A leucine in a loop near the end of the target chain is the landmark of this site, with side chains from neighboring binder strands gathered around it. The target is a DUF473 domain-containing protein from Methanotorris, and the design is an 87-residue minibinder. All structures and binding effects here are computed, and none has been tested at the bench.

Target sequence: MRIIALAGISPHALSELIKNHIKTLNLKSADNLLALKSVDVGDFVFITSVVKDDIIPGTEGIIGRIRKISIIHQKTPPEVSEERECVVGKVQIEMIGFGTCVDIAEMEVLSPLILDVVMKSIY

Starting binder: SYEFEYVFELDKNGKIISIKAKDKKDGKELEIDSEELDEIEKAIDKLLKKNSNGPRVKKDKKNDKLYLLFRKGDHYILLVLSKEKKN

Backbone model:
């Protein structure tokens, strides 16, 4: 199946998603925010701790379904950074199963990372 | 909450080298008028002056827009976001 990837997701967030079958991810990287440009509620995504440039055929990940999306503007606390502002994509993911990357379907500068993925056994 | 309006690729000097301005529900591509482009170019100049290793953000309170600049290799990616309509 052709699927948009969320890459470099912390192992902790993946562990919680597997454990609870639902998790809200906080996306801050350019590549992950660009993925939100091309997805809607109800779409499937491939979620991996592997960073974008290291994804190759055989890379494993979670197949999830998007339940909620929002893009918000945040200010960081003054102790961390003066005038530091960030944009966070909050994406609530429902776990569907596990998948394996079989090919890189599309990799363009202004487009999301798109993979060809095969769903593994549902357990 | 914000939604995407434009995505730009910029060269190392901040010059616009490509644009993606679609992904509206009906799939129609938006044209950028000259006044809007001038504001975008001003925002680019201000964002480039920020000396940060991470993402650079500028809010345009007047027009309810966010400009978000990422470095990517020798280039930059600029995300232009607008506030969602209230219901």
């Amino acid at each position: 199946m052709r699927i948009i990837a969320l890459a470099g997701i912390s192992p902790h967030a993946l562990s919680e998603l597997i454990k609870n079958h639902i998790k809200t991810l906080n996306l801050k990287s350019a590549d992950n925010l660009l993925a939100l440009k091309s997805v809607d509620v109800g779409d499937f995504v491939f979620i991996t701790s592997v960073v974008k440039d290291d994804i190759i055929p055989g890379t494993e990940g979670i197949i999830g379904r998007i339940r909620k999306i929002s893009i918000i503007h945040q200010k960081t606390p003054p102790e961390v950074s003066e005038e530091r502002e960030c944009v966070v994509g909050k994406v609530q993911i429902e776990m569907i199963g596990f998948g394996t990357c079989v090919d890189i379907a599309e990799m363009e500068v202004l487009s999301p990372l798109i993979l060809d993925v095969v769903m593994k056994s549902i357990y | 909450s914000y939604e995407f309006e434009y995505v730009f690729e910029l060269d190392k000097n901040g010059k616009i080298i490509s644009i993606k301005a679609k992904d509206k529900k009906d799939g129609k591509e938006l044209e950028i008028d000259s006044e809007e482009l001038d504001e975008i170019e001003k925002a680019i100049d201000k964002l480039l002056k920020k000396n940060s290793n991470g993402p650079r953000v500028k809010k345009d309170k007047k027009n309810d827009k966010l400009y978000l600049l990422f470095r990517k290799g020798d280039h930059y990616i600029l995300l232009v976001l607008s506030k969602e309509k209230k219901n």

That leucine, Leu110, meets binder Val7, Glu9, Lys20 and Ile77. Nearby, a target helix presents Ala30, Leu33, Leu34, Leu36 and Lys37 to binder Phe4, Val7, Phe70 and Leu79. On the target's strands, Ile71 hydrogen-bonds through its backbone to binder Ser1 and Tyr2, His73 lies against binder Lys59 and Leu66, and Val87 meets binder Val57 and Leu68.

All substitutions are in the binder. Each mutant is made from, and compared with, the best design so far, called the parent.

## Mutant 1: V7I, K72R

The V7I and K72R pair seems to do little to predicted binding. Ile7 covers target Leu34, Lys37 and Leu110, just as valine does. Arg72 adds a hydrogen bond to the backbone of target Val109 but inherits lysine's mixed surroundings: a salt bridge with target Asp31 and a like charge close by at target Lys52. The parent stays.

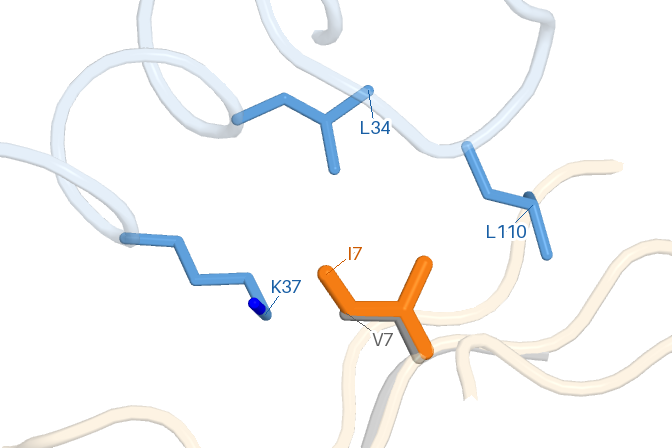
V7I beside target Leu34, Lys37 and Leu110, with the old side chain gray, the new one orange and target residues blue, as in all close-ups. The close-ups each come from a single predicted structure, whose polar contacts are dashed; the description keeps to bonds found in a majority of the models.

## Mutant 2: S1K, F8Y

Consider S1K with F8Y. Relative to the parent, predicted affinity is lowered. The parent's Ser1 hydrogen-bonds to the backbone of target Ile71, while Phe8 only grazes target Leu110. The mutant cannot be placed reliably on the target, so its contacts offer no explanation, and it is set aside.

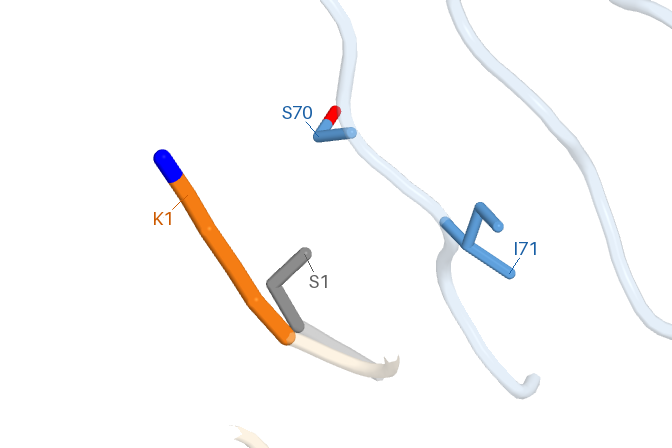
S1K near target Ser70 and Ile71.

## Mutant 3: S1I, Y2M

Following S1I and Y2M, the target is expected to be bound far more weakly than by the parent. Binder Tyr2 normally packs against target Ile71 and pairs with it backbone to backbone. Methionine could make the same backbone bond, so the loss may lie with the ring or the serine hydroxyl, though no dependable complex emerges. Neither substitution is kept.

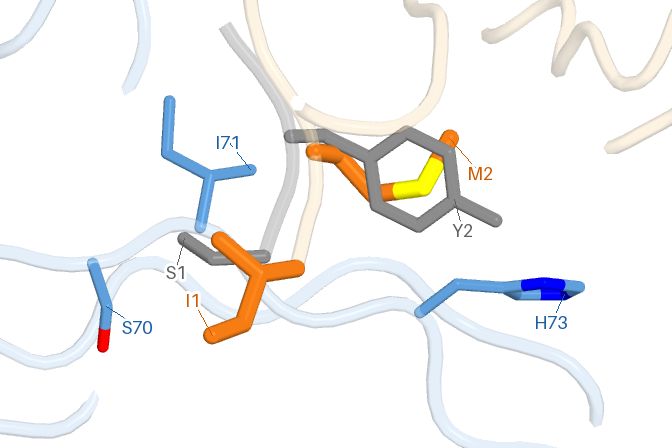
Y2M and S1I beside target Ser70, Ile71 and His73.

## Mutant 4: S1H, F4Y

With S1H and F4Y, the binder's modeled hold loosens sharply. The parent's Phe4 sits among target Leu36, Lys37 and Ile71, linking helix and strand. An added hydroxyl may be awkward to accommodate there, but Ser1 is lost too, and the mutant's placement is uncertain. The parent stands.

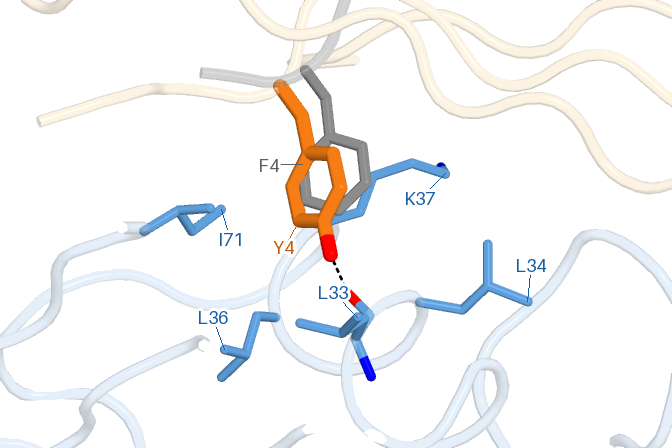
F4Y among target Leu33, Leu34, Leu36, Lys37 and Ile71.

## Mutant 5: L68K, F70L

Swapped into the parent, L68K and F70L severely impair predicted binding and are dropped. Leu68 ordinarily rests on target Val87, and Phe70 spreads over target Ser29, Ala30 and Leu33. No trustworthy arrangement is found for the mutant. Plausibly, a charge beside valine and a smaller side chain on the helix both erode nonpolar packing.

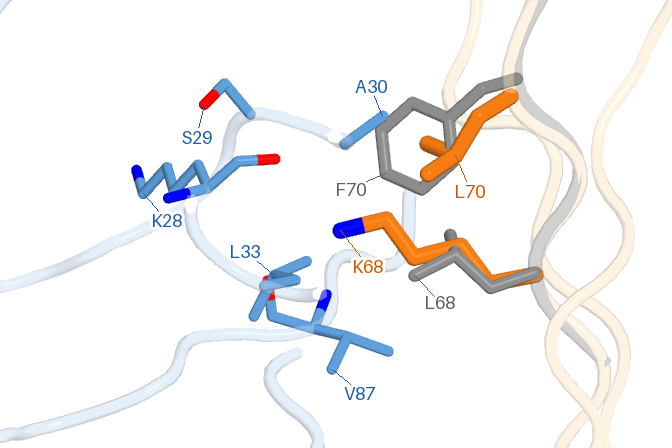
F70L and L68K, laid onto the parent's pose, near target Lys28, Ser29, Ala30, Leu33 and Val87.

## Mutant 6: S1V, V7W, E9F

Together, S1V, V7W and E9F seem to hurt predicted binding. Trp7 keeps valine's partners, and Phe9 reaches target Val109 as well as Leu110. However, Val1 lacks the hydrogen bond to target Ile71, binder Tyr2 stops packing there, and binder Val57 leaves target Cys86 and Val87. Extra bulk near the loop may come at the expense of the fit along the strands. The parent is retained.

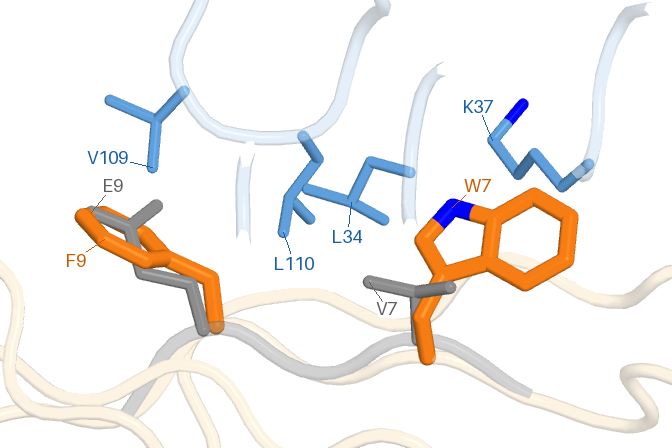
V7W and E9F beside target Leu34, Lys37, Val109 and Leu110.

## Mutant 7: V7A, F8R, L66R

Consider V7A, F8R and L66R. Computed affinity falls below the parent's. Ala7 scarcely reaches target Leu34 and Leu110, Arg8 remains peripheral, and binder Phe4 trades target Leu36 and Ile71 for Leu34. Arg66 gains a hydrogen bond to target His73, and salt bridges appear elsewhere with target Glu83 and Glu85. These polar gains apparently fail to repay the lost packing, and the mutant is discarded.

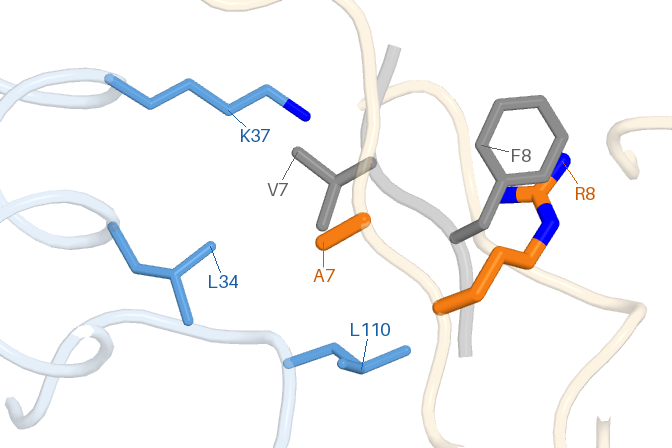
V7A and F8R near target Leu34, Lys37 and Leu110.

## Mutant 8: V7E, V57Y

Following V7E and V57Y, the target is predicted to be bound far less well, so the parent stays. Glutamate brings a charge to the spot between target Leu34 and Leu110, and tyrosine needs much more room than Val57 occupies against target Glu85, Cys86 and Val87. Either could be costly, but the modeled complex is too uncertain to say.

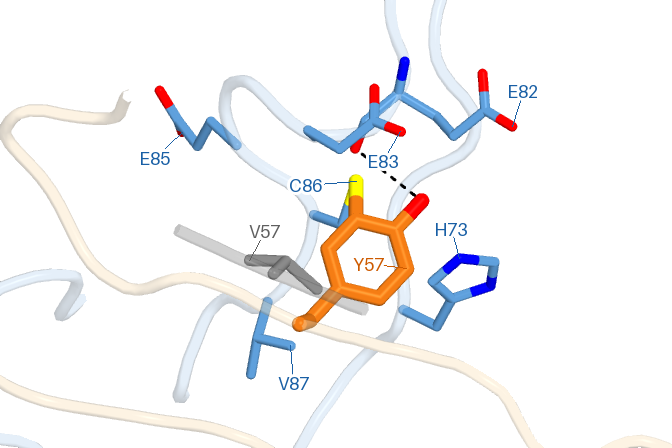
V57Y near target His73, Glu85, Cys86 and Val87.

## Mutant 9: E3S, K59F

With E3S and K59F, the binder's predicted hold is essentially unchanged. Position 3 has no persistent target contact before or after. Phe59 leans on target His73 as lysine does, suggesting that a ring offers little beyond lysine's aliphatic stem here. Neither is carried forward.

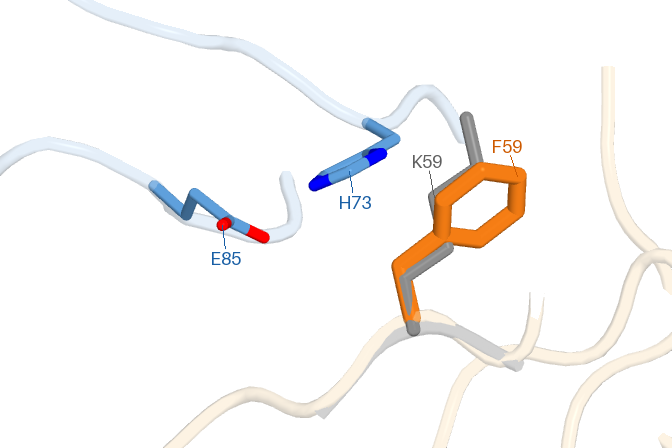
K59F beside target His73 and Glu85.

## Mutant 10: S1R, L68F

Introduced into the parent, S1R and L68F impair modeled binding and are left behind. Arginine may disturb the serine's bond to target Ile71, and a rigid ring may fit against target Val87 less easily than leucine. Both ideas are conjecture, since the mutant has no well-defined position on the target.

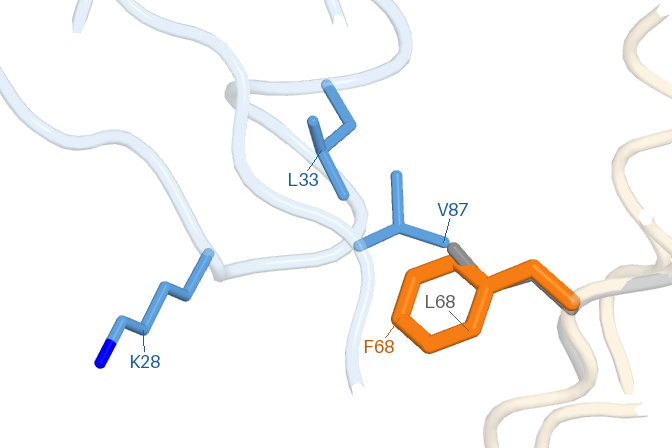
L68F near target Lys28, Leu33 and Val87.

## Mutant 11: Y2F, L66M, F70K

The combination of Y2F, L66M and F70K seems to hurt predicted binding badly. The substitutions facing target Ile71 and His73 are conservative, whereas F70K replaces the ring over target Ala30 and Leu33 with a flexible cation. That makes it the chief suspect, although it is not isolated and no reliable geometry is available. The parent remains.

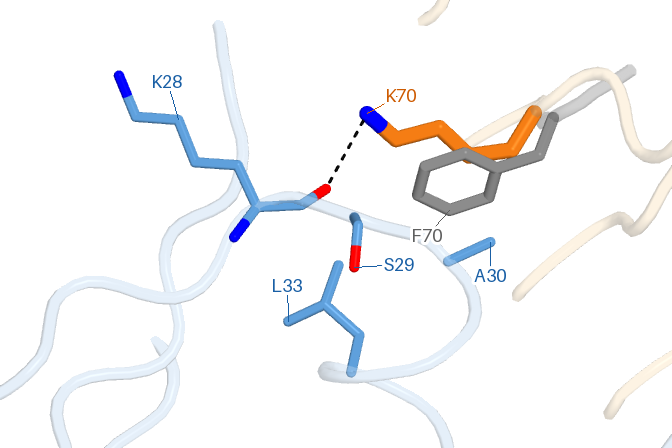
F70K beside target Lys28, Ser29, Ala30 and Leu33.

## Mutant 12: E9Y, P55Q

Consider E9Y with P55Q. Relative to the parent, predicted affinity is raised substantially. Pro55, in a binder loop, has no lasting contact with the target. Gln55 hydrogen-bonds to the backbones of target Lys28 and Val87, packs against Cys86 and Val87, and uses its own backbone to bond to target Glu83. An amide that both donates and accepts hydrogen bonds is well suited to exposed main chain.

Meanwhile, Tyr9 covers target Val109 as well as Leu110, a nonpolar pair that probably suits a ring better than a carboxylate. The credit cannot be divided, and both substitutions enter the new parent.

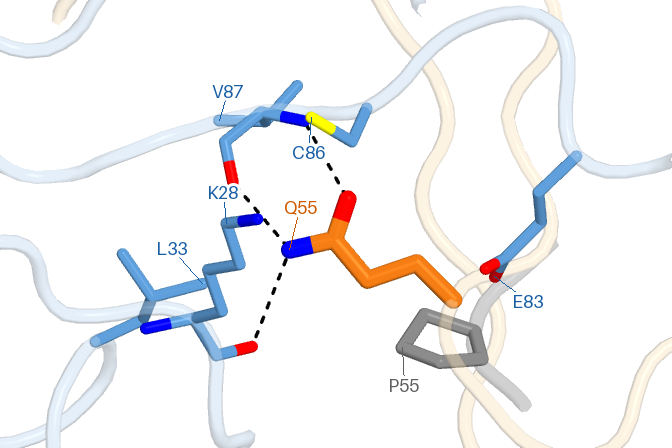
P55Q among target Lys28, Leu33, Glu83, Cys86 and Val87.

## Mutant 13: K22L, N51D, F70A

Following K22L, N51D and F70A, the target is expected to be bound less well than by the new parent. Leu22 gains packing against target Lys37, and the Asp51 backbone bonds to target Arg84. Ala70, however, only brushes target Ala30, and binder Val7 loses target Lys37. Removing the ring probably outweighs the additions, and none is kept.

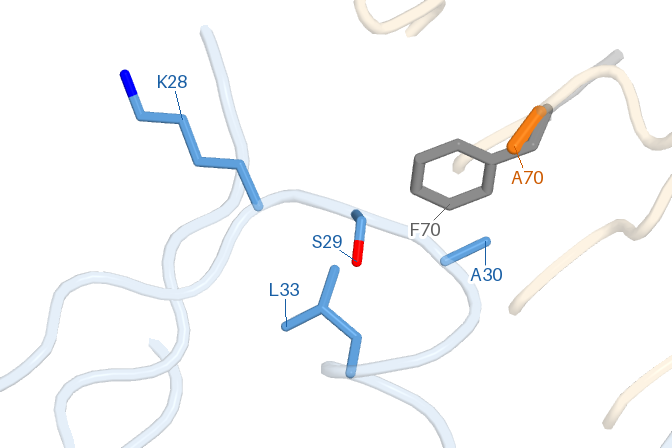
F70A beside target Lys28, Ser29, Ala30 and Leu33.

## Mutant 14: L66I, L68E, L79I

With L66I, L68E and L79I, the modeled grip loosens. Glu68 forms a salt bridge with target Lys37 and a hydrogen bond to His73, while Ile66 nearly loses that histidine and Ile79 exchanges target Leu33 for Lys37. The whole binder shifts, and its Tyr2 gives up both backbone pairing and packing with target Ile71. Satisfying the carboxylate may pull the binder off that strand. The parent stays.

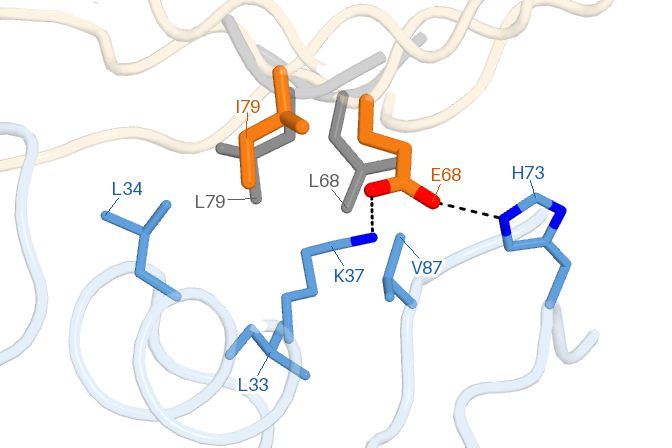
L68E and L79I among target Leu33, Leu34, Lys37, His73 and Val87.

## Mutant 15: F8I, L66V, K72D

Swapped into the parent, F8I, L66V and K72D boost predicted binding. Ile8 is still marginal at target Leu110, and the shorter Val66 still meets target His73. Binder Tyr2 now reaches that histidine too, and binder Leu81 reaches target Val87.

Asp72 has no steady partner, giving up the salt bridge with target Asp31 and packing on Val109, but also ending the like-charge approach to target Lys52. Another such approach appears between binder Lys61 and target Lys75. Closer packing may tip the balance, though these mixed contacts do not fully explain the gain. This mutant becomes the parent.

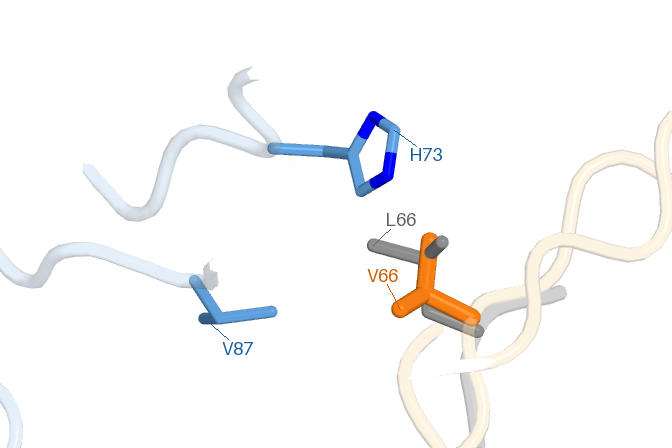
L66V beside target His73 and Val87.

## Mutant 16: F4Y, Y9T, F70M

The F4Y, Y9T and F70M substitutions seem to do considerable harm to predicted binding. Tyr4 bonds to the backbone of target Leu33 but loses Leu36, Thr9 no longer reaches target Val109, and Met70 leaves target Lys28 and Ser29. Binder Lys20 also lets go of target Leu110 and Ser111. The damage likely reflects thinner packing in several places, and the parent is kept.

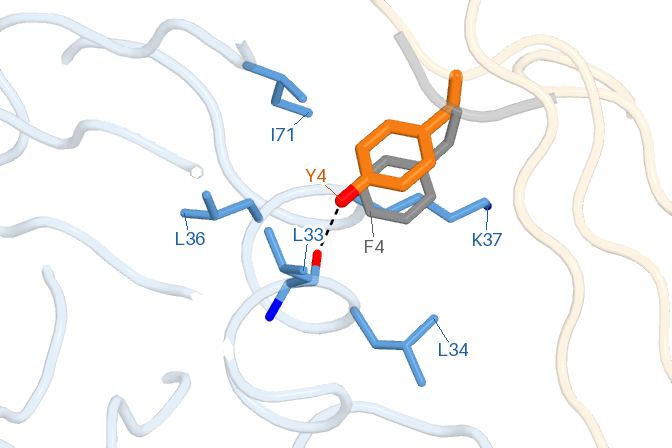
F4Y among target Leu33, Leu34, Leu36, Lys37 and Ile71.

## Mutant 17: Y2Q, F4M, K24H

Consider Y2Q, F4M and K24H. Computed affinity drops far below the parent's. Gln2 preserves backbone pairing and packing with target Ile71 but misses His73, Met4 trades target Leu36 for Leu33, and binder Ser1 loses its hydrogen bond. Position 24 has no steady contact either way. Flexible chains appear to be poor replacements for these rings, and the mutant is dropped.

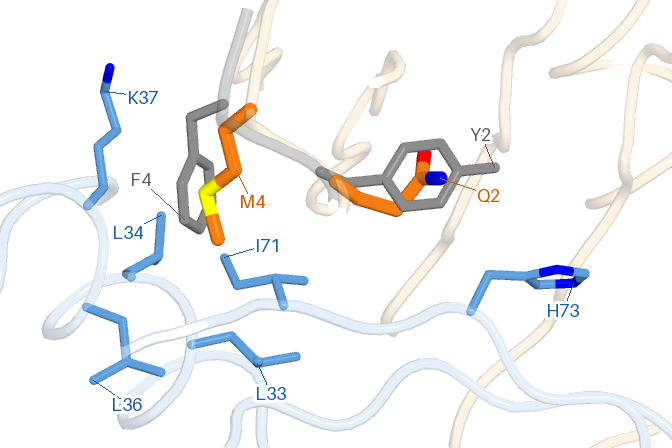
F4M and Y2Q near target Leu33, Leu36, Lys37, Ile71 and His73.

## The resulting design

The best design overall is mutant 15, carrying F8I, E9Y, P55Q, L66V and K72D. It is predicted to bind far better than the starting binder, and its interface is modeled with confidence.

Final binder: SYEFEYVIYLDKNGKIISIKAKDKKDGKELEIDSEELDEIEKAIDKLLKKNSNGQRVKKDKKNDKVYLLFRDGDHYILLVLSKEKKN

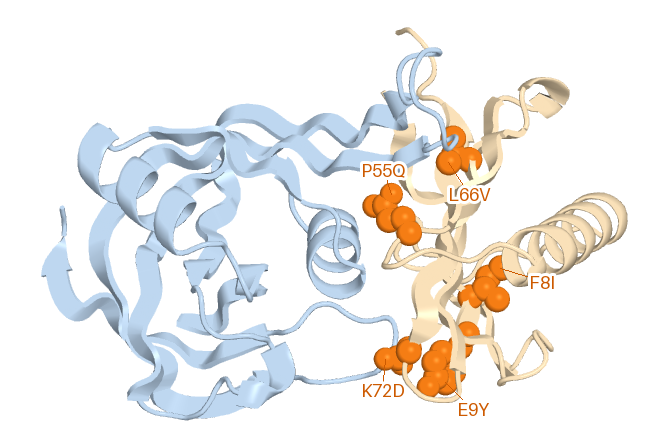
The whole final complex, with the target pale blue, the binder pale orange and side chains that differ from the start as orange spheres.

## What this target wants

The predictions favor broad nonpolar coverage of the target helix and the Leu110 loop. On the binder, that means phenylalanine at 4 and 70, valine or isoleucine at 7, and tyrosine at 9. They also favor glutamine at 55, bonding to the target backbone at Lys28 and Val87. It arrives together with Tyr9 in the largest predicted gain.

Along the target strands, the preferred binder keeps Ser1 and Tyr2 against target Ile71, and every mutant replacing either fares worse. Modest aliphatic side chains, binder Val57, Val66 and Leu68, suit the surface around target His73, Cys86 and Val87. Binder positions 3 and 59 look more tolerant, and the salt bridge from position 72 appears dispensable.

The predictions argue against charges at binder positions 7, 68 and 70, against replacing the rings at 2, 4 and 70, and against a hydroxyl on Phe4 or bulky aromatics at 7, 57 and 68. New polar contacts look a poor bargain when they displace the packing around target Ile71. Every mutant combines substitutions, so these preferences are inferred from the pattern across them.